User: The target is a bacterial NIPSNAP domain-containing protein: MYVIREVLNCKPGKVRQMVEKFRSISTVLKEMGQEPLRVLTDVTGEPYWTIVAEARVEKIDDFFAMEQNLMTNETLRKTMADYHDLVDRGRREIYRLES

The starting binder is a nanobody: QVQLQESGGGLVQAGGSLRLSCAASGSTSSIQYMGWYRQAPGKQRELLASITRSGYAVYADSVKDRFTISRDNAKNTVYLQINSLKPEDTAVYYCNSAESLYFFYFKQYWGQGTQVTVSS

Modelled complex:
């Protein structure tokens, strides 16, 4: 079991818009029979306007398969079109679930 | 920037086979996905197969019994073996590569396309 975490530093004041985008992505995932994303925003530790999205998968390749299938999803493509206007930088972290 | 160069298309008899190749050049270290699409006249472009850097492949249901995708990471090249060809497979076949910049945000590049024509 793995957690794939995307940590994004949003532009000032843009975190709410990113939360809404990840909610829309989670709706598409549910329609495909997948778990929704877990979405977090900063309280302390990370810089202001940090959003974290987490996907939980049994195998790393399951995440790649999910992305390959979503690449052709037109609703998702439109939802994500202005992503660069909201985000300055990001990083991906992958963890093994030990419990 | 990524450039994609396709080869291997042509005219073939029904029941025949072709192997399509697509070589990527440029900023290839960022490519996560490579794949093949096709577009017949008057129809929408459709995904046929996609493969990850680690070799995990996904196929459209319509072709999964006849088509095989493979990837040579050392050559930055993706292949599509297309078997038991039917006249309905006549289309322009496009190579695609994709970088995943963020969750579910993809930067995609396309080749010029190669014509596959299947005669009866």
């Amino acid at each position: 079991m793995y957690v794939i975490r995307e940590v994004l530093n949003c532009k000032p004041g843009k975190v709410r818009q990113m939360v809404e985008k990840f909610r829309s992505i989670s709706t598409v995932l549910k329609e495909m029979g997948q778990e929704p994303l877990r979405v977090l925003t900063d309280v302390t530790g990370e810089p202001y306007w940090t959003i974290v999205a987490e996907a939980r998968v049994e195998k790393i390749d399951d995440f790649f398969a999910m992305e390959q299938n979503l690449m052709t999803n037109e609703t998702l493509r439109k939802t994500m079109a202005d992503y660069h206007d909201l985000v300055d930088r990001g990083r991906r972290e992958i963890y093994r679930l030990e419990s | 920037q990524v450039q994609l160069q396709e080869s291997g298309g042509g005219l073939v008899q029904a029941g025949g086979s072709l192997r399509l190749s697509c070589a990527a050049s440029g900023s290839t270290s960022s490519i996560q996905y490579m794949g093949w699409y096709r577009q017949a006249p008057g129809k929408q472009r459709e995904l046929l197969a996609s493969i990850t850097r680690s070799g995990y492949a996904v196929y459209a249901d319509s072709v999964k019994d006849r088509f095989t995708i493979s990837r040579d990471n050392a050559k930055n090249t993706v292949y599509l073996q297309i078997n038991s060809l039917k006249p309905e497979d006549t289309a322009v076949y496009y190579c695609n590569s994709a970088e995943s910049l963020y969750f579910f945000y993809f930067k995609q590049y396309w080749g010029q396309g190669t014509q596959v024509t299947v005669s009866s």

How does it sit on the target?

Reply: All structures and binding effects here are computed predictions, not experimental measurements. Numbering runs sequentially along each chain, without an antibody scheme.

The binder's Tyr33 in CDR1, and Ser50, Thr52, Tyr56 and Val58 in CDR2, lie along a target helix that carries Phe64, Glu67, Gln68 and Met71. CDR3 adds an aromatic run, Tyr102 to Phe106, which spreads over the target's helices and strands.

User: In the first trial, does Gln32→Glu improve binding?

Reply: No, predicted binding is neither better nor worse. Both side chains only graze target Phe64, so the charge seems to have little to act on. The starting design remains the template, the best so far, on which each trial builds.

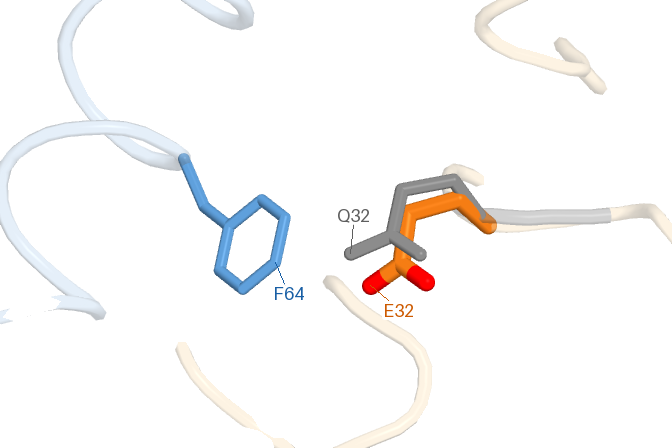
Gln32→Glu beside target Phe64, with the old side chain gray, the new one orange and the target's residues blue. In every panel, a dashed line is a polar contact in that particular model; the text goes by what most predictions agree on, which may be fewer bonds.

User: Is Tyr33→Ser likely to reinforce the interaction?

Reply: No, it is predicted to undermine it severely. Tyrosine rests against target Phe64, Glu67, Gln68 and Met71 and hydrogen-bonds to Glu67. Serine is probably too short to span that surface, and the variant has no reliable pose.

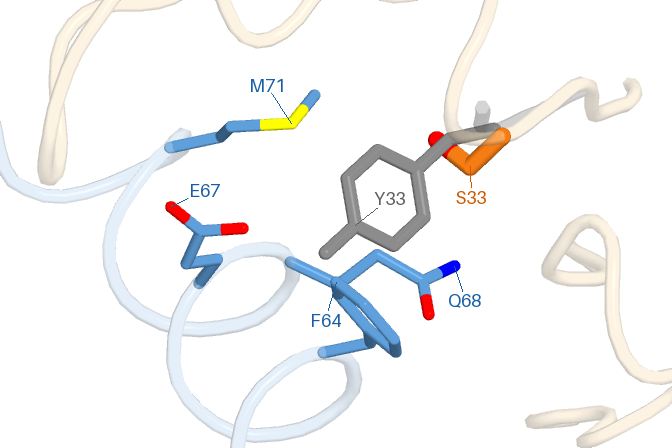
Tyr33→Ser with target Phe64, Glu67, Gln68 and Met71.

User: What would you expect Val58→Ile to do to binding?

Reply: I would expect it to strengthen binding. Valine touches target Gln68, while isoleucine, one carbon larger, also reaches Ala65, plausibly fitting the helix more snugly. This replacement joins the template.

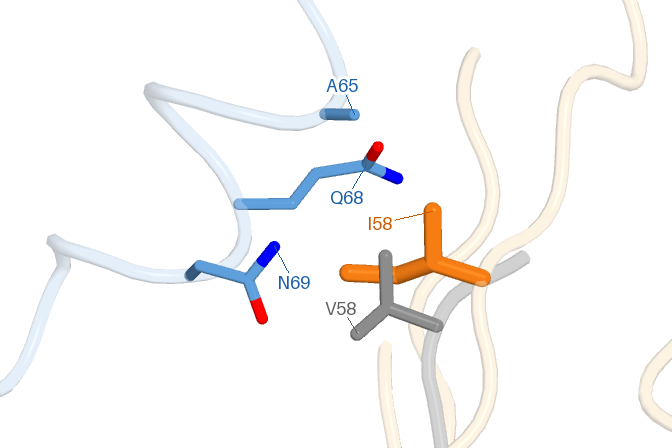
Val58→Ile with target Ala65, Gln68 and Asn69.

User: Could Thr52→Ile + Phe103→Glu weaken the interaction?

Reply: Yes, predicted binding is far weaker, with no dependable pose. Thr52 normally touches target Phe64, and Phe103 nestles among target residues including Ile4, Leu37 and Phe63. Burying a carboxylate there is probably costly, but this trial cannot separate the replacements.

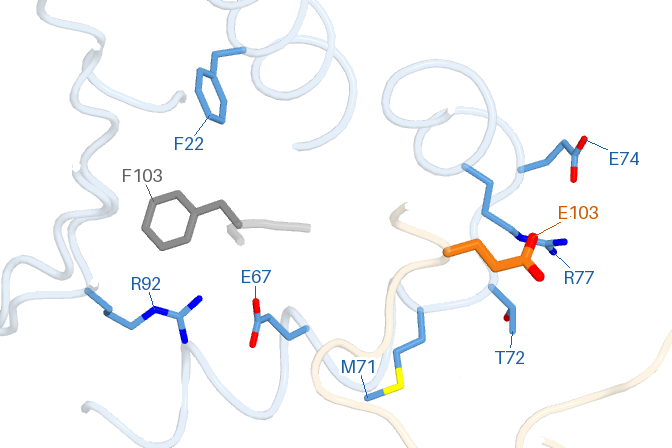
Phe103→Glu laid onto the template's pose, with target residues including Phe22, Glu67 and Arg92.

User: Is Tyr33→Leu an improvement?

Reply: No, a large predicted regression, and the binder cannot be placed with confidence. Leucine is hydrophobic but lacks the flat ring and the hydroxyl that bonds to target Glu67, suggesting that greasiness alone is insufficient.

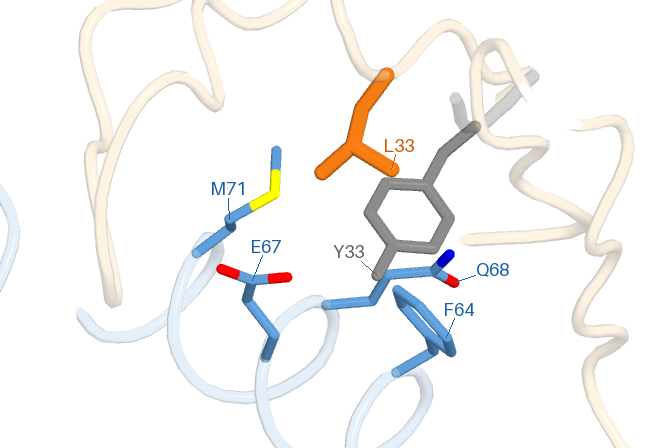
Tyr33→Leu with target Phe64, Glu67, Gln68 and Met71.

User: Is Phe106→Tyr likely to reinforce binding?

Reply: No, modelled binding is badly undermined. Either ring lies against target Glu67 and Met71, but the binder's Phe104 loses target Leu29 and Leu76. The hydroxyl may unsettle the loop, though the contacts hardly explain so large a drop.

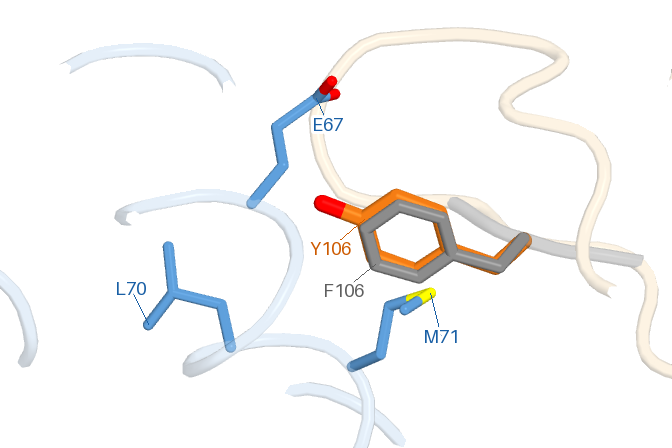
Phe106→Tyr with target Glu67, Leu70 and Met71.

User: What, if anything, should Ile51→Phe do?

Reply: It is expected to weaken binding. Isoleucine only brushes target Gln68, and phenylalanine makes no lasting contact. Its bulk may distort CDR2: neighbouring Ser50 loses its packing and backbone hydrogen bond with target Gln68, although hydrogen bonds appear elsewhere.

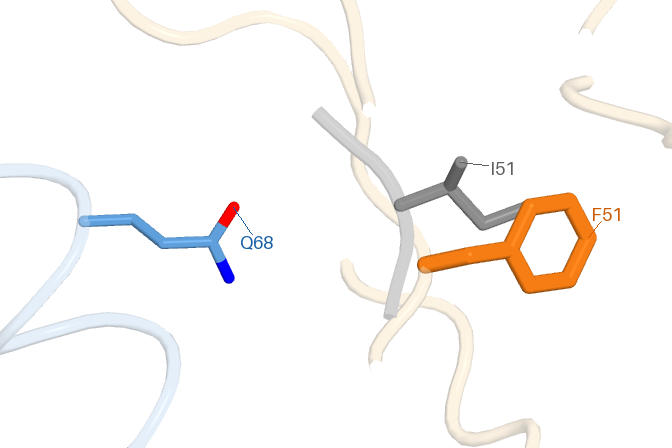
Ile51→Phe with target Gln68.

User: Could Gln32→Asn weaken the interaction?

Reply: Unlikely; predicted binding stays similar. The shorter amide gives up only a glancing contact with target Phe64, which apparently matters little. The template is unchanged.

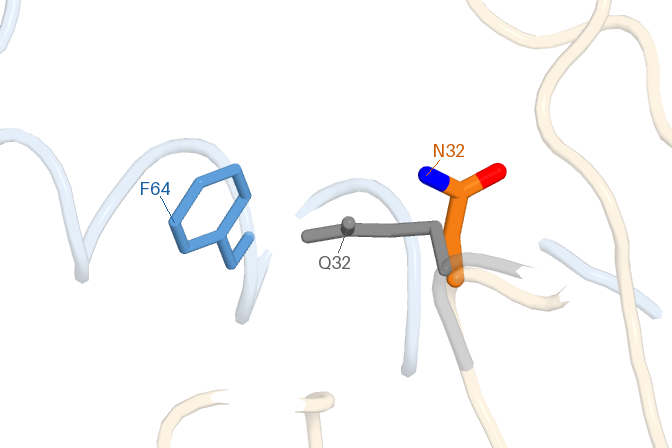
Gln32→Asn with target Phe64.

User: Does Ser50→Asn improve binding?

Reply: No, it is a predicted regression. Asparagine keeps serine's packing and hydrogen bonds with target Gln68, so local contacts do not explain it. Farther off, the binder's Gln108 loses a hydrogen bond to the backbone of target Met71.

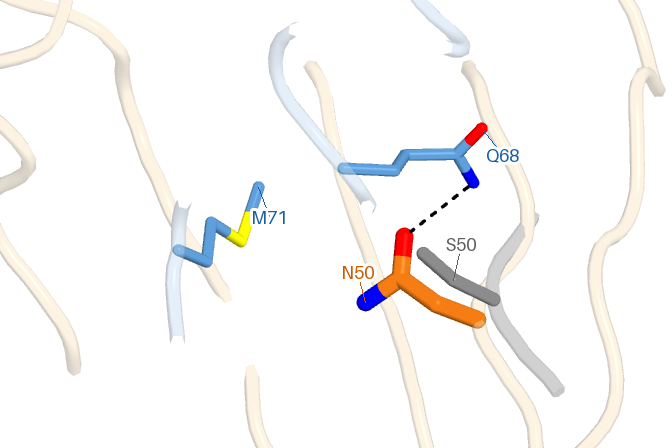
Ser50→Asn with target Gln68 and Met71.

User: Is the interaction likely to be reinforced by Gln32→Val + Ser50→Gly?

Reply: No, it is predicted to be greatly undermined. The pose shifts, with Val32 meeting target Gln68 and Met71. Glycine loses serine's bonds to target Gln68, and the binder's Tyr33 leaves target Phe64 and Glu67 for Arg77. Neither replacement can be blamed alone.

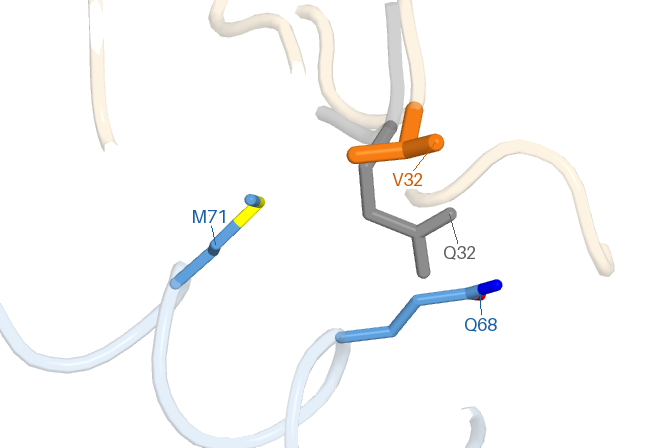
Gln32→Val with target Gln68 and Met71, the old binder laid onto the new pose.

User: What would you expect from Phe103→Pro?

Reply: Much weaker predicted binding. Proline touches target Glu6 and Leu8 and makes a backbone hydrogen bond to Tyr83, but vacates most of phenylalanine's pocket. It may also bend the loop, since the binder's Ser100 loses its bond to target Glu67.

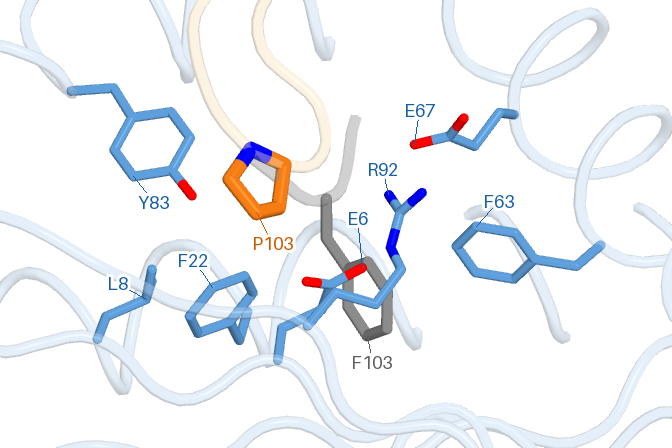
Phe103→Pro with target residues including Glu6, Leu8, Phe63 and Tyr83.

User: Could Phe103→Tyr weaken the interaction?

Reply: Yes, it is predicted to. The ring stays in the pocket and even gains hydrogen bonds to the backbone of target Ile4 and Ala55. These may not repay the cost of stripping water from the hydroxyl and fitting it inside.

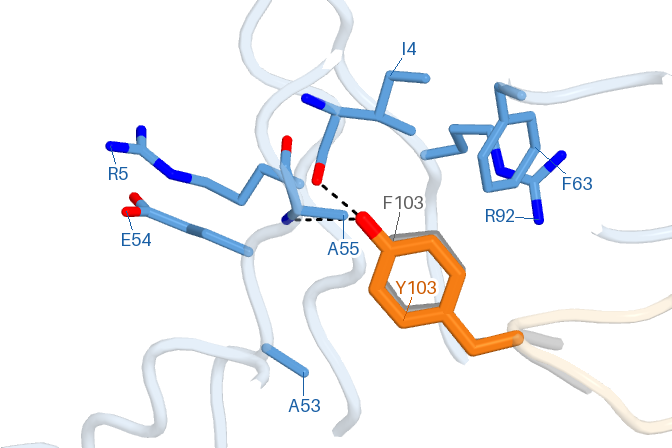
Phe103→Tyr with target residues including Ile4, Ala55 and Phe63.

User: Does Thr52→Pro represent an improvement?

Reply: No, a computed regression. Proline keeps target Phe64 and adds Gln68, but CDR3 loses contacts with target Leu29 and Met80 and its hydrogen bond to Met71. The local gain may come at the expense of the wider fit.

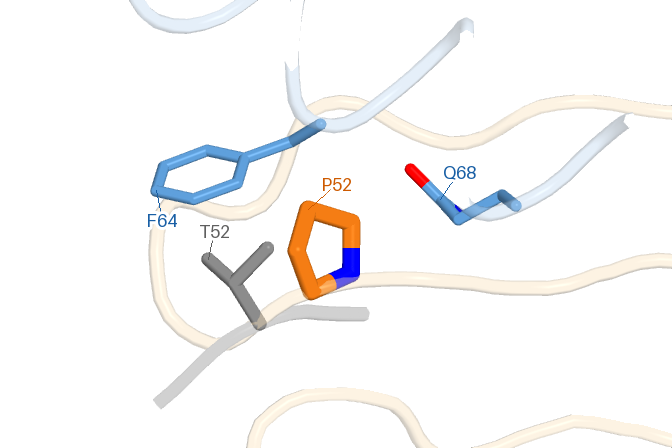
Thr52→Pro with target Phe64 and Gln68.

User: Is Tyr33→Gln + Ile51→Val likely to reinforce binding?

Reply: No, predicted binding falls sharply, and no trustworthy pose emerges. Ile51 hardly meets the target, whereas Tyr33 covers much of the helix. Losing the ring is the likelier cause, given the serine and leucine trials, though it is not isolated here.

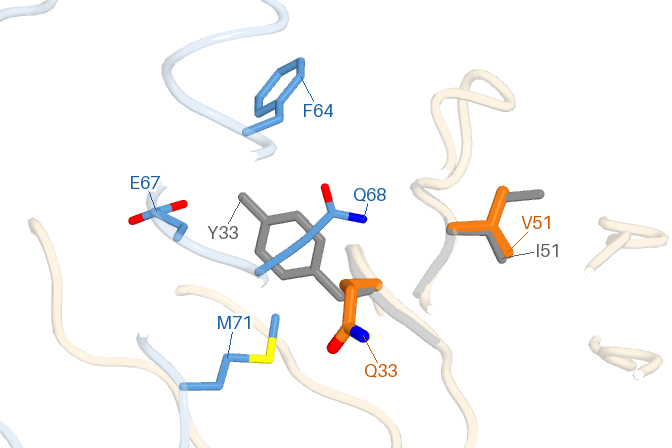
Tyr33→Gln + Ile51→Val laid onto the template's pose, with target Phe64, Glu67, Gln68 and Met71.

User: What should Thr52→Met + Leu101→Gln do to binding strength?

Reply: Probably weaken it, according to the prediction. Methionine reaches target Gln68 as well as Phe64, while binder position 101 stays peripheral. The binder's Gln108 again loses its bond to target Met71, but each replacement's share is unclear.

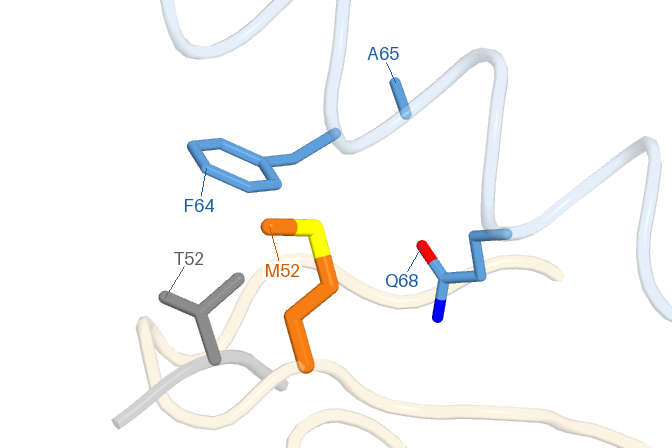
Thr52→Met with target Phe64, Ala65 and Gln68.

User: Could Ser100→Arg weaken the interaction?

Reply: Yes, the predicted loss is large. Serine's hydrogen bond to target Glu67 becomes a salt bridge, but arginine also presses against the target's positive Arg92, which loses contact with the binder's Phe103. Repulsion and crowding plausibly outweigh the attraction.

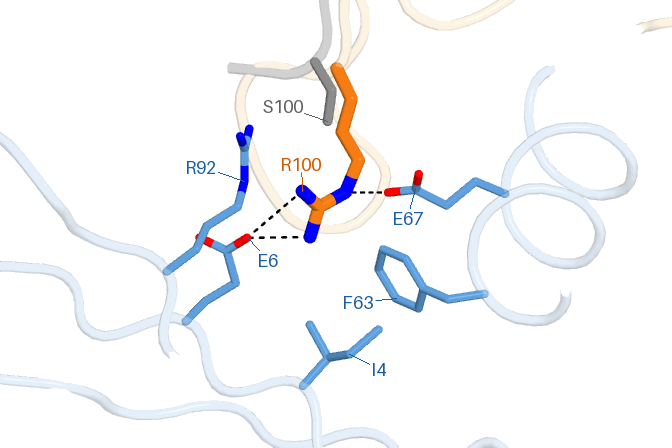
Ser100→Arg with target residues including Glu67 and Arg92.

User: Does Tyr105→Lys improve binding?

Reply: Yes, a large predicted improvement. Tyrosine lies against target Met80, Tyr83 and His84 and hydrogen-bonds to His84; lysine keeps only the His84 packing. The pose shifts: the binder's Gln32 settles against target Phe64, its Tyr33 bonds to that residue's backbone, and its Ser54 meets target Asp61, while some other helix contacts go.

Lysine forms no salt bridge, so the gain may come from letting the binder reseat itself. This replacement enters the template.

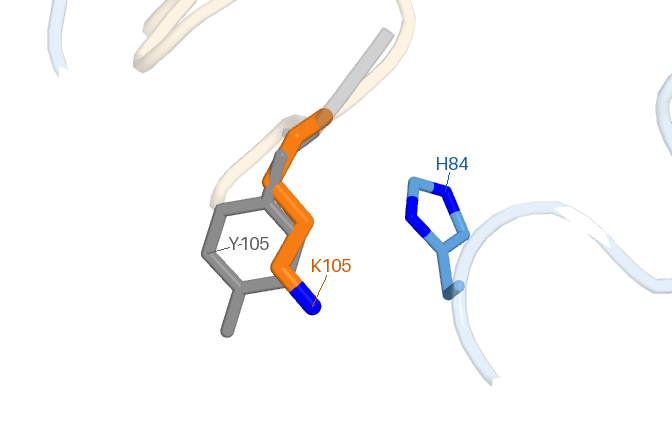
Tyr105→Lys with target His84, the old binder laid onto the new pose.

User: Is Gln32→Glu + Gln108→Trp likely to reinforce the interaction?

Reply: Yes, it is predicted to be reinforced, and both replacements are kept. Glutamate retains glutamine's contact with target Phe64. Gln108 has no stable partner in this template, whereas tryptophan lies against target Met71, a good match for an aromatic ring. The binder's Tyr56 also gains a backbone hydrogen bond to target Gln68. Gln32→Glu alone looks neutral, but only in the earlier pose, so the credit belongs to the pair.

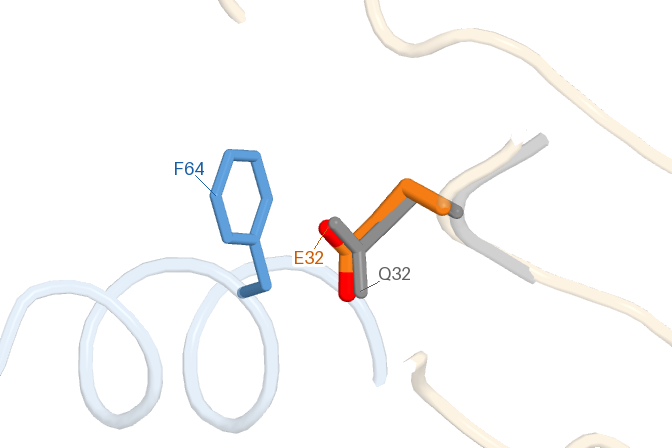
Gln32→Glu with target Phe64.

User: What would you expect Tyr56→Asp to do?

Reply: Weaken predicted binding greatly, leaving no credible pose. Tyrosine covers target Ala65 and Asn69, hydrogen-bonding to Asn69 and, through the backbone, to Gln68. Short, charged aspartate probably cannot replace that packing, so the template stands.

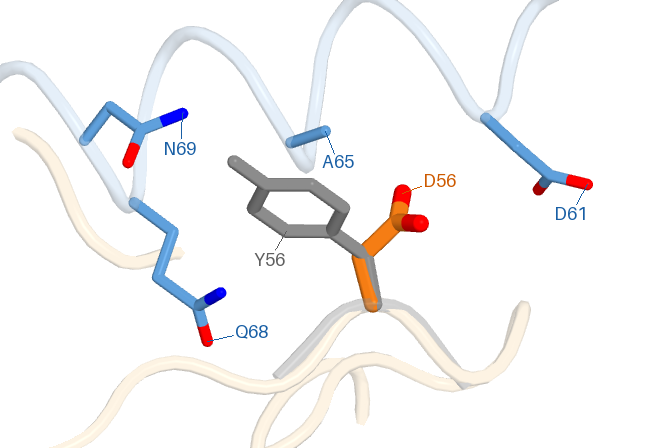
Tyr56→Asp laid onto the template's pose, with target Asp61, Ala65, Gln68 and Asn69.

User: Which design is best overall?

Reply: The one carrying Gln32→Glu + Val58→Ile + Tyr105→Lys + Gln108→Trp. It is predicted to bind far better than the start, with a confidently modelled interface.

Its sequence is: QVQLQESGGGLVQAGGSLRLSCAASGSTSSIEYMGWYRQAPGKQRELLASITRSGYAIYADSVKDRFTISRDNAKNTVYLQINSLKPEDTAVYYCNSAESLYFFKFKWYWGQGTQVTVSS

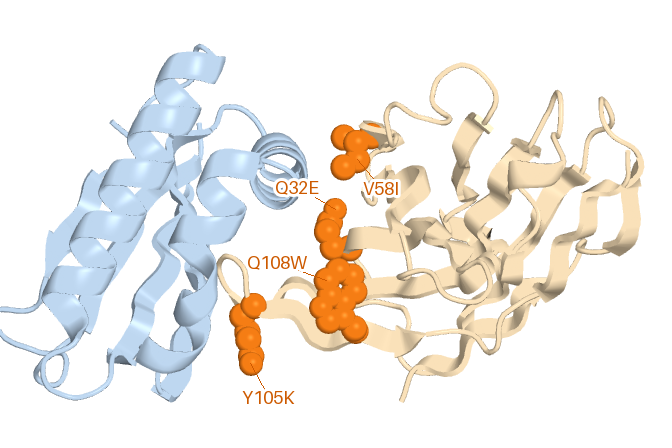
The final complex, with the target pale blue, the binder pale orange and side chains that differ from the start as orange spheres.

User: What does this target want from a binder?

Reply: Along the target helix from Asp61 to Met71, the predictions favor tyrosines at binder positions 33 and 56 that both pack and hydrogen-bond, supported by small Ser50 and Thr52 and hydrophobic Ile58.

In CDR3, they favor Phe103 in the hydrophobic pocket, Phe106 against target Glu67 and Met71, and a small polar Ser100 between target Glu67 and Arg92. Lysine is preferred to tyrosine at binder position 105, and Trp108 is favored together with Glu32. The binder's Tyr102 and Phe104 also pack broadly, but are untested.

The predictions argue against removing the rings at binder positions 33, 56 and 103, adding hydroxyls at 103 or 106, enlarging 50 or 51, and placing a positive charge beside target Arg92. An extra hydrogen bond or salt bridge does not by itself mean stronger predicted binding.